# Fitting a nanobody to a mixed apolar and charged site on an SCP2 domain

A site that places hydrocarbon beside charge poses a double problem: a binder must cover the apolar surface without stranding polar groups away from water. The site studied here, on an SCP2 domain-containing protein from a Gemmatimonadota bacterium, combined aliphatic helical side chains, neighbouring acidic and basic residues, and a loop near the C-terminus.

Target sequence: MLQVLSLRGLLEAIAPELTERLRKAKQATGEIGLRVRGETVGLAWDGERLTVGEGKGDWVEIGQDGVMKMVLGLVPVEQVVEGEREDVAMLRAAFPVQGTATGVWG

Starting nanobody (VHH, 118 residues): QVQLVEYGGGSVQAGGYLRLSCVASGSISNFFAIGWYRQAPGKERELVASIIGGSFILYADSVKGRFTISRDNAKNTVYLQMNSLKPEDTAVYYCAARDRSYPTYFYWGQGTQVTVSS

In silico complex, binder last:
Amino acid sequence: MLQVLSLRGLLEAIAPELTERLRKAKQATGEIGLRVRGETVGLAWDGERLTVGEGKGDWVEIGQDGVMKMVLGLVPVEQVVEGEREDVAMLRAAFPVQGTATGVWG
Amino acid sequence: QVQLVEYGGGSVQAGGYLRLSCVASGSISNFFAIGWYRQAPGKERELVASIIGGSFILYADSVKGRFTISRDNAKNTVYLQMNSLKPEDTAVYYCAARDRSYPTYFYWGQGTQVTVSS
């Protein structure tokens, strides 16, 4: 039985999908760290690839349950980032809220 | 257009087990994520387990060590093995998937009832 125990491992595994989303969104280049339970993982977007690293720059704090909601697109990034941050455009493009193709389920 | 159908729900006593199946109308390898959610009466839906990016597995803390998600790509089926069931596991269980498209869409099954009696 396998569980995801690593924020970095999860982000590395989905980085190709995040790259595609950022490319299609024509997202401006930038870097942002994600901090969960004191662990920080950096996301760096150079216009062509999203790179996952140690996150030595600025970061946003995300509640433990917020990571899963953000990755799955269940709520807007703004709902899971702690504090009032206006500089989350890259995260919004990488983790868009999904539309529902059939009915709404709670 | 994707259809997801859940099978395997039912009633069981506490400590028992059930195995749910979710059959997709298309290839499940094409989804960004596919997994299980549940909703108990009067509560919000919650993630139970999901396979993300083809290989990463997430579980809710409440089911960790008791539930196992798995898949069979040849059958376009995702399973949820539920062991050591508790009354608080009683809920409607939904299979749900998120595609890889941009913008993305989330597809839900109709749900299957799981009832665990004390």

All structures were computed, and every statement about binding came from a prediction of the interface, not a measurement. Residues are numbered sequentially along each chain, not by an antibody scheme. A script chose the substitutions, all in the binder, and applied them to the best design so far, termed the working design.

## 1. I52V, F56Y and Y105E

Relative to the starting design, I52V, F56Y and Y105E left the predicted association about the same, and were not retained. In CDR2, V52 only grazed target V71 and L72, against which isoleucine had rested, while Y56 kept target L10 and hydrogen-bonded to the S6 backbone. In CDR3, position 105 left target G99, and F106 lost its backbone bonds to target G99 and A101. Gains and losses may have cancelled.

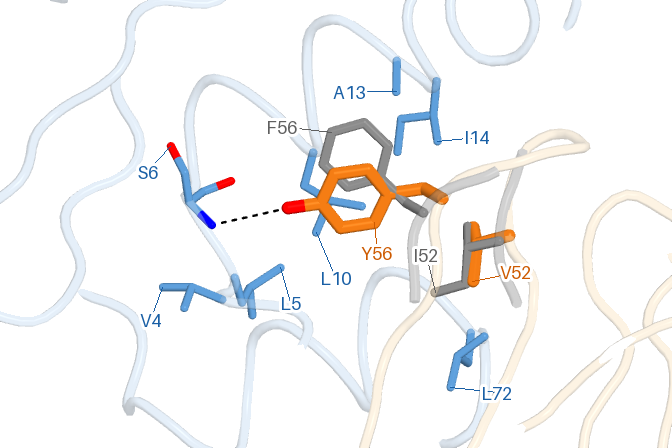
F56Y and I52V, with old side chains in gray, new ones in orange, and target residues including S6, L10, I14 and L72 in blue. These views use one predicted model apiece and draw its polar contacts as dashes; the text counts only contacts that most of the models share.

## 2. F56R and R100S

With F56R and R100S included, the binder was predicted to fall far short of the working design. Binder F56 had covered target V4, G9, L10 and A13, and R100 had formed a salt bridge with target E17. The variant could not be placed reliably, perhaps because it brought charge to an apolar patch while removing an ion pair.

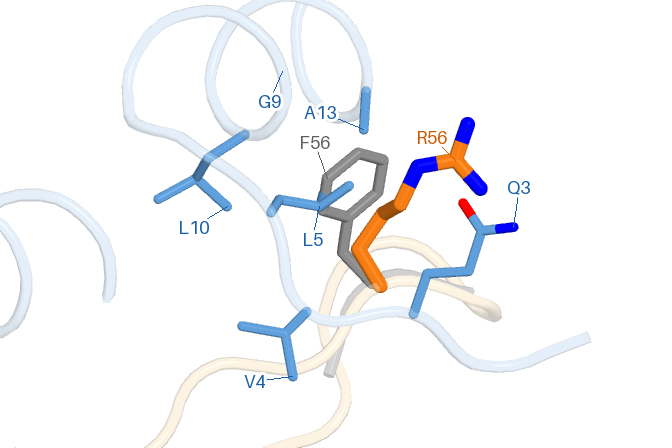
F56R beside target V4, G9, L10 and A13.

## 3. F32Y, R98E and Y105E

With F32Y, R98E and Y105E in place, the modelled binder bound far better and became the working design. In CDR1, Y32 kept the ring contacts with target I14 and E17 and added a hydrogen bond to the V71 backbone. Binder R98 had bonded to the backbone of target V71 and L72, but lay near the positive R21; E98 gave up those bonds and still touched L72. E105 had no stable partner. The new hydroxyl and relief of repulsion were likely contributors, although neither was isolated.

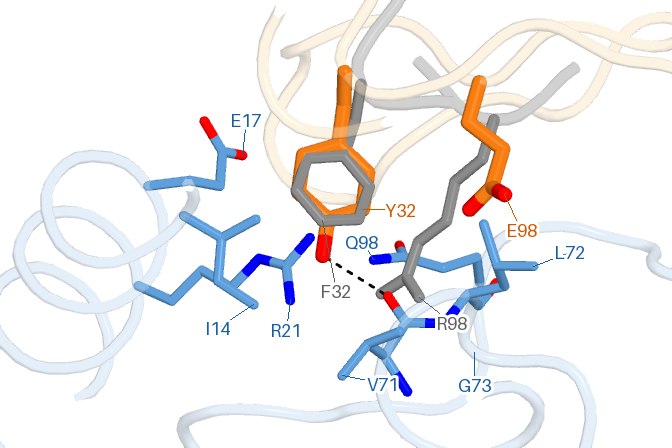
F32Y and R98E with target I14, E17, R21, V71 and L72.

## 4. A33P, L58S and E98M

Compared with the working design, A33P, L58S and E98M were predicted to reduce affinity sharply, and no dependable complex emerged. Binder L58 had rested on target M68 and E98 on target L72, which A33 only brushed. Serine may have uncovered apolar surface, and proline may have distorted CDR1 beside Y32.

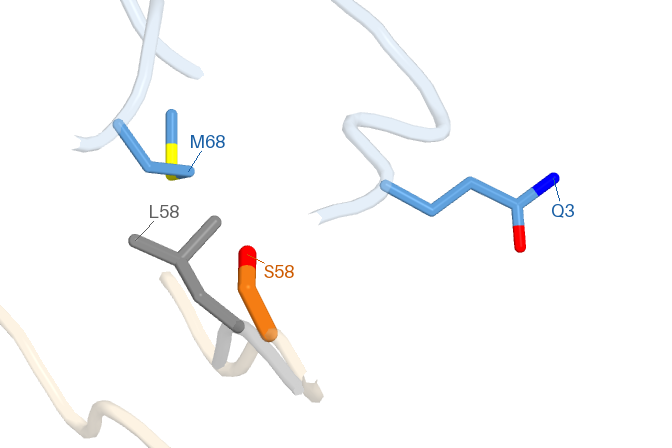
L58S, overlaid on the earlier pose, with target Q3 and M68.

## 5. G53V, F56W and E98P

G53V, F56W and E98P marked a large regression in computed binding. The binder shifted: V53 met target A13, and W56 exchanged target S6 and G9 for L7, V67 and M68 while keeping L10. Binder P98 and framework L47 both lost target L72. Added bulk in CDR2 may have displaced the binder, and the new contacts evidently did not compensate.

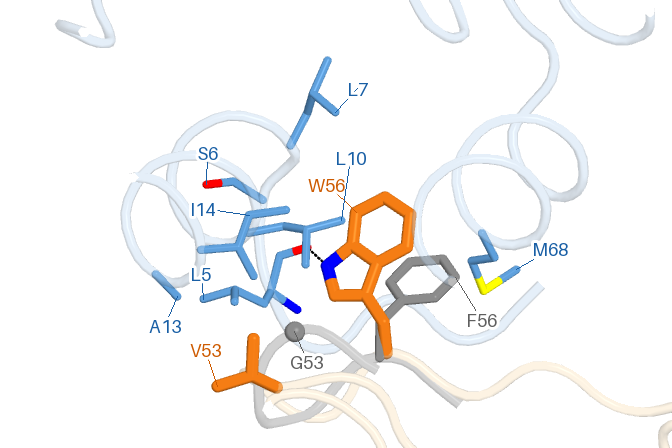
F56W and G53V near target L7, L10, A13 and M68, with the old binder overlaid on the new pose.

## 6. Y32F and F106E

Predicted affinity following Y32F and F106E turned out much lower. Binder F32 still lay against target I14 and E17 but lacked the bond to V71. E106 retained target Q98 while losing L74 and A101, and the backbone bond between binder T104 and target G99 disappeared. Either the missing hydroxyl or a carboxylate facing leucine could have been costly.

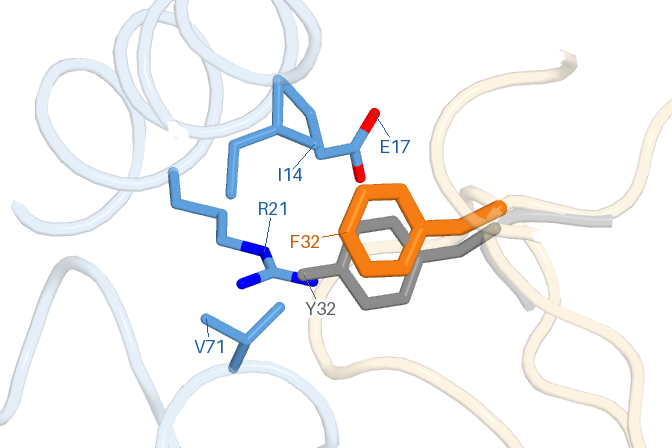
Y32F with target I14, E17, R21 and V71.

## 7. Y32W, L58M and E98M

Relative to the working design, Y32W, L58M and E98M greatly weakened the modelled association. In a shifted pose, M58 reached beyond target M68 to L10 and V67, and M98 added target Q98. W32 kept target I14 and E17 but not the hydrogen bond to V71. Wider contact thus did not guarantee a better fit.

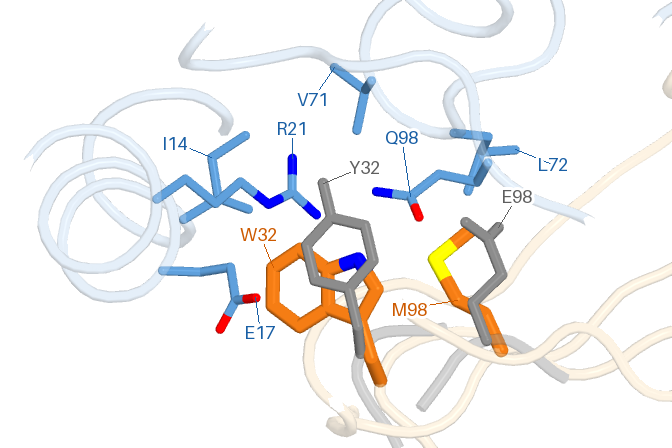
Y32W and E98M with target I14, E17, V71, L72 and Q98.

## 8. Y32L, F56Y and L58V

Carrying Y32L, F56Y and L58V, the binder was expected to underperform the working design. L32 lost the bond to target V71 and Y56 lost target S6, although V58 still reached target M68. As the binder moved, its E98 left target L72 for a salt bridge with R21, which apparently did not offset the losses.

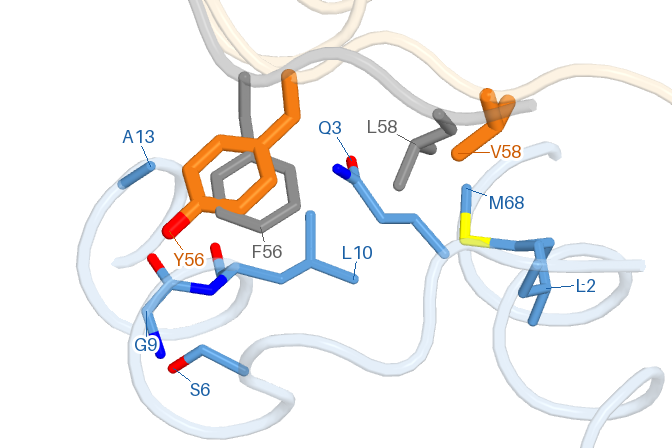
F56Y and L58V with target S6, G9, L10 and M68.

## 9. R100Q and F106N

With R100Q and F106N in place, predicted binding was far worse and the binder's position became uncertain. Glutamine removed the charge that had paired with target E17, and asparagine replaced a ring that had covered target L74, Q98 and A101. As in variant 6, a polar residue at binder position 106 may have suited this surface poorly.

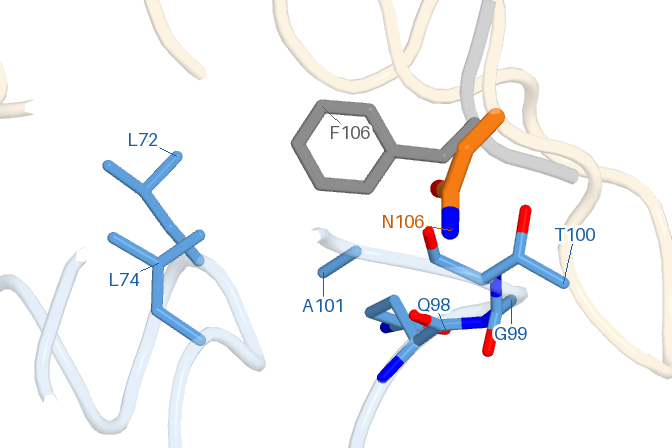
F106N, overlaid on the earlier pose, with target L74, Q98 and A101.

## 10. Y32A and T104Y

Y32A and T104Y, compared with the working design, were predicted to reduce affinity severely, leaving no trustworthy arrangement of the chains. Alanine lacked both the ring that had met target I14 and E17 and the hydroxyl for bonding to V71. Binder T104 had hydrogen-bonded to target Q98 and G99, where tyrosine may have been too large.

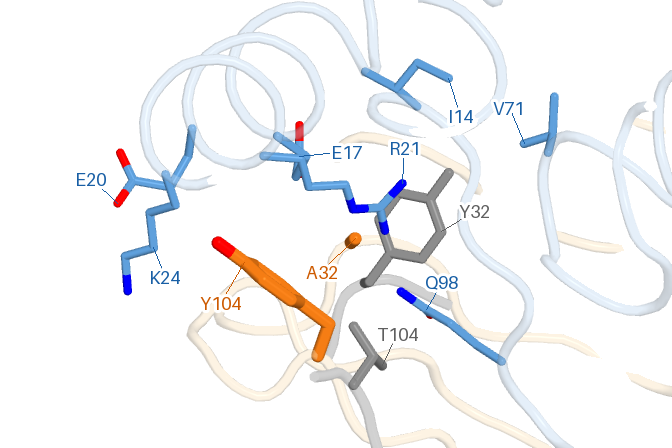
T104Y and Y32A with target I14, E17, R21, V71 and Q98.

## 11. Y32M, G53A and Y59W

Y32M, G53A and Y59W amounted to a steep decline in predicted binding, with no well-defined complex. Binder G53 had only skimmed target A13 and I14, and Y59 the target's N-terminus. Losing the ring and hydrogen bond of Y32 offered the simplest explanation, though crowding at the other positions remained possible.

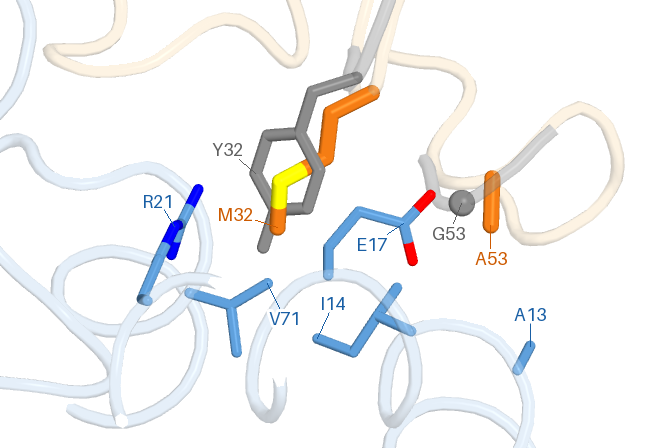
Y32M and G53A with target A13, I14, E17 and V71.

## 12. L58Q, R100D and T104S

Computed affinity after L58Q, R100D and T104S proved far lower, and the geometry was too uncertain to interpret. In the earlier pose, glutamine would have presented an amide to target M68, aspartate would have faced the like charge of target E17, and serine would have offered target Q98 less surface. Any of these could have contributed.

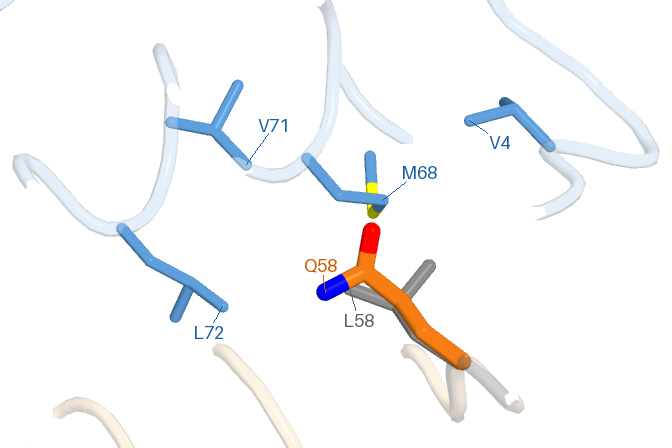
L58Q, overlaid on the earlier pose, with target V4, M68, V71 and L72.

## 13. S101G and Y102G

Relative to the working design, S101G and Y102G strengthened the predicted association, and both were carried forward. Binder S101 had lacked a steady partner, while Y102 had leaned on target R21 and K24. The backbone of G101 now hydrogen-bonded to target E17 and K24, that of G102 bonded to E17, and binder P103 met target P96. Glycine's conformational freedom probably let CDR3 bring its main chain to the helix. The gain came despite loss of the salt bridge between binder R100 and target E17.

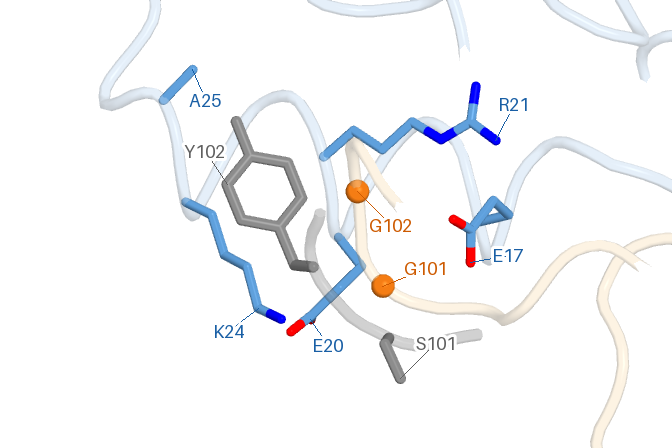
Y102G and S101G with target E17, E20, R21 and K24.

## 14. S50K, E98Y and P103I

With S50K, E98Y and P103I included, the binder was predicted to trail the new working design badly, and found no reliable placement. Its S50 and E98 had both touched target L72, and P103 had touched target P96. Larger residues may have crowded L72, while removing proline may have altered the CDR3 turn.

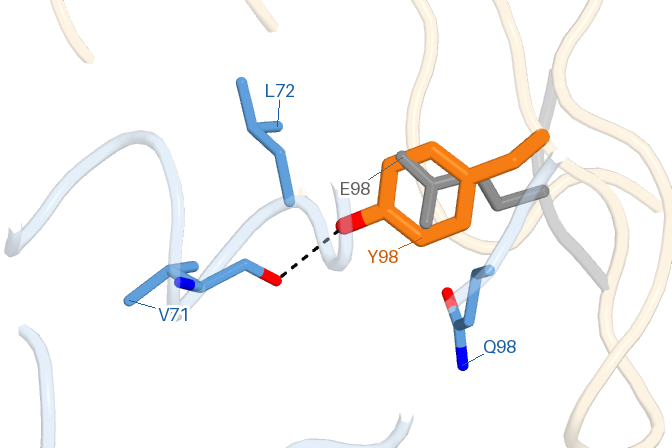
E98Y with target V71, L72 and Q98.

## 15. I52F, L58F and P103Y

With I52F, L58F and P103Y in place, modelled binding was much poorer. F52 left target I14 and spread across L10, M68, V71 and L72; F58 retained target M68 and L72; and Y103 traded target P96 for K24. The pose changed, and binder Y32 lost its bond to target V71, suggesting that the added rings pushed it out of register.

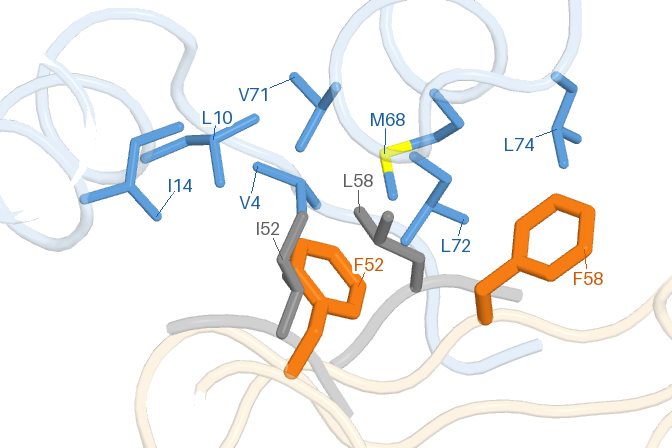
I52F and L58F with target L10, I14, M68, V71 and L72.

## 16. G53I, G101A and E105H

Compared with the working design, G53I, G101A and E105H were predicted to reduce affinity. I53 engaged target I14, but neighbouring binder I52 lost both I14 and V71. Binder A101 kept the backbone bond to target E17 but not K24, G102 lost its bond to E17, and H105 slipped from target G99. Side chains at either former glycine may have disturbed adjacent contacts.

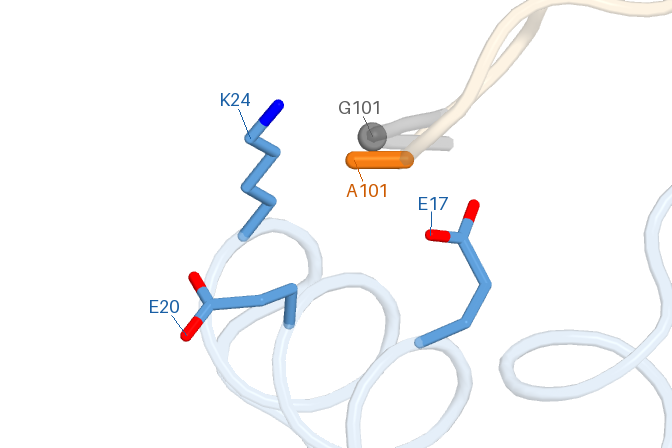
G101A with target E17, E20 and K24.

## 17. Y32F, T104N and F106H

Y32F, T104N and F106H represented a regression in predicted binding. F32 lacked the hydrogen bond to target V71, and H106 lost target L74. Polar contacts appeared: N104 bonded to target E17, H106 paired with the backbone of target G99 and A101, and binder E98 left target L72 for a salt bridge with R21. These apparently failed to replace what was lost.

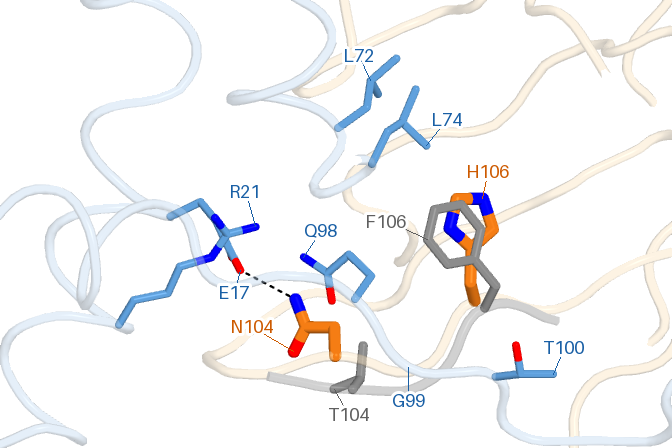
F106H and T104N with target E17, L74, Q98 and G99.

## 18. I52V, I57P and T104N

Predicted affinity following I52V, I57P and T104N turned out higher, and this variant became the working design. V52 preserved contact with target I14 and V71, N104 preserved the backbone bonds to target Q98 and G99, and P57 relinquished target Q3. Binder Y32 additionally settled against target V71. These small changes did not clearly explain the gain, although proline may have stiffened CDR2 favourably.

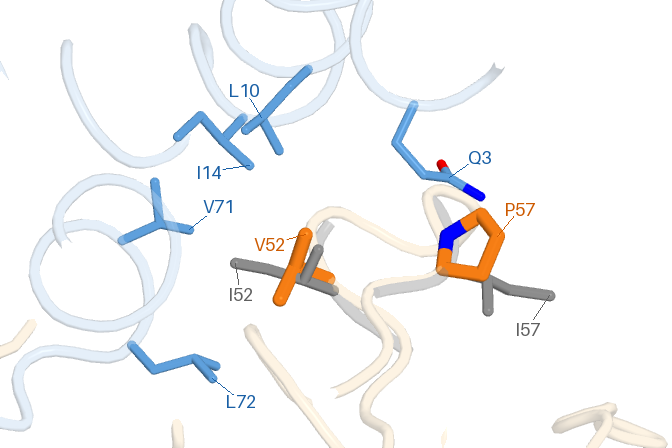
I52V and I57P with target Q3, I14, V71 and L72.

## 19. F56G, E98R and E105R

Relative to the working design, F56G, E98R and E105R greatly weakened the computed association, and no credible pose remained. Glycine removed the ring that had covered target S6, G9, L10 and A13, while R98 presumably restored repulsion with target R21. Binder E105 had made only glancing contacts, leaving the effect of its replacement unclear.

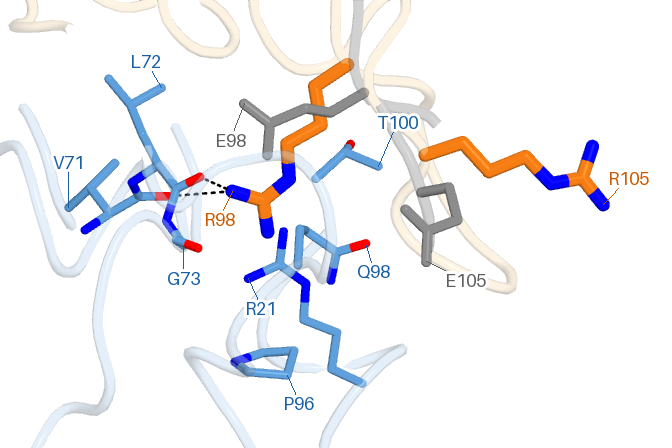
E98R and E105R with target R21, L72, Q98 and T100.

## The resulting design and the demands of the site

The best design was variant 18, predicted to bind far better than the start through a confidently modelled interface. It carried F32Y, I52V, I57P, R98E, S101G, Y102G, T104N and Y105E.

Final sequence: QVQLVEYGGGSVQAGGYLRLSCVASGSISNFYAIGWYRQAPGKERELVASIVGGSFPLYADSVKGRFTISRDNAKNTVYLQMNSLKPEDTAVYYCAAEDRGGPNEFYWGQGTQVTVSS

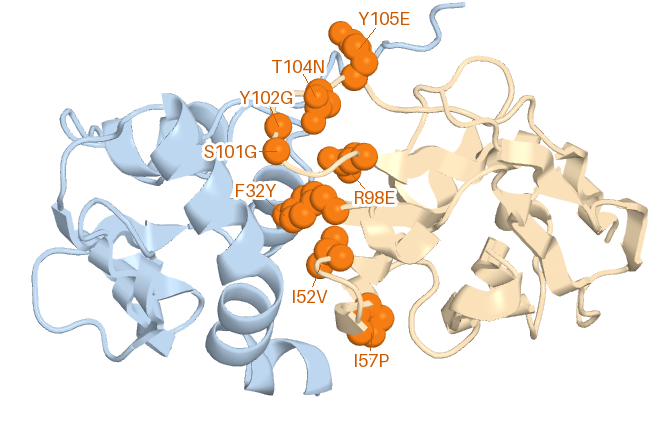
The final complex, with the target pale blue, the binder pale orange, and side chains differing from the start as orange spheres.

Because substitutions came in groups, the preferences of single positions remained inferences. The predictions favoured tyrosine at binder position 32, with its ring against target I14 and E17 and a hydrogen bond to the V71 backbone; every variant that replaced it fared worse. Over the apolar helices, they favoured valine or isoleucine at 52, glycine at 53, phenylalanine at 56 and leucine at 58, supported by framework L47. Binder F106 and framework Y37 covered target L74.

In CDR3, the predictions favoured glutamate over arginine at 98, resting on target L72 with no need for a salt bridge to R21. Glycines at 101 and 102 offered backbone to the charged helix, while proline at 103 and asparagine or threonine at 104 engaged the target loop. Binder R100 was best retained, since all variants replacing it fared far worse, although its salt bridge later proved dispensable.

The changes to avoid, on these predictions, were extra bulk in CDR2, charged or small polar residues at 56, 58 and 106, positive charge near target R21, and new polar contacts gained at the expense of existing apolar ones.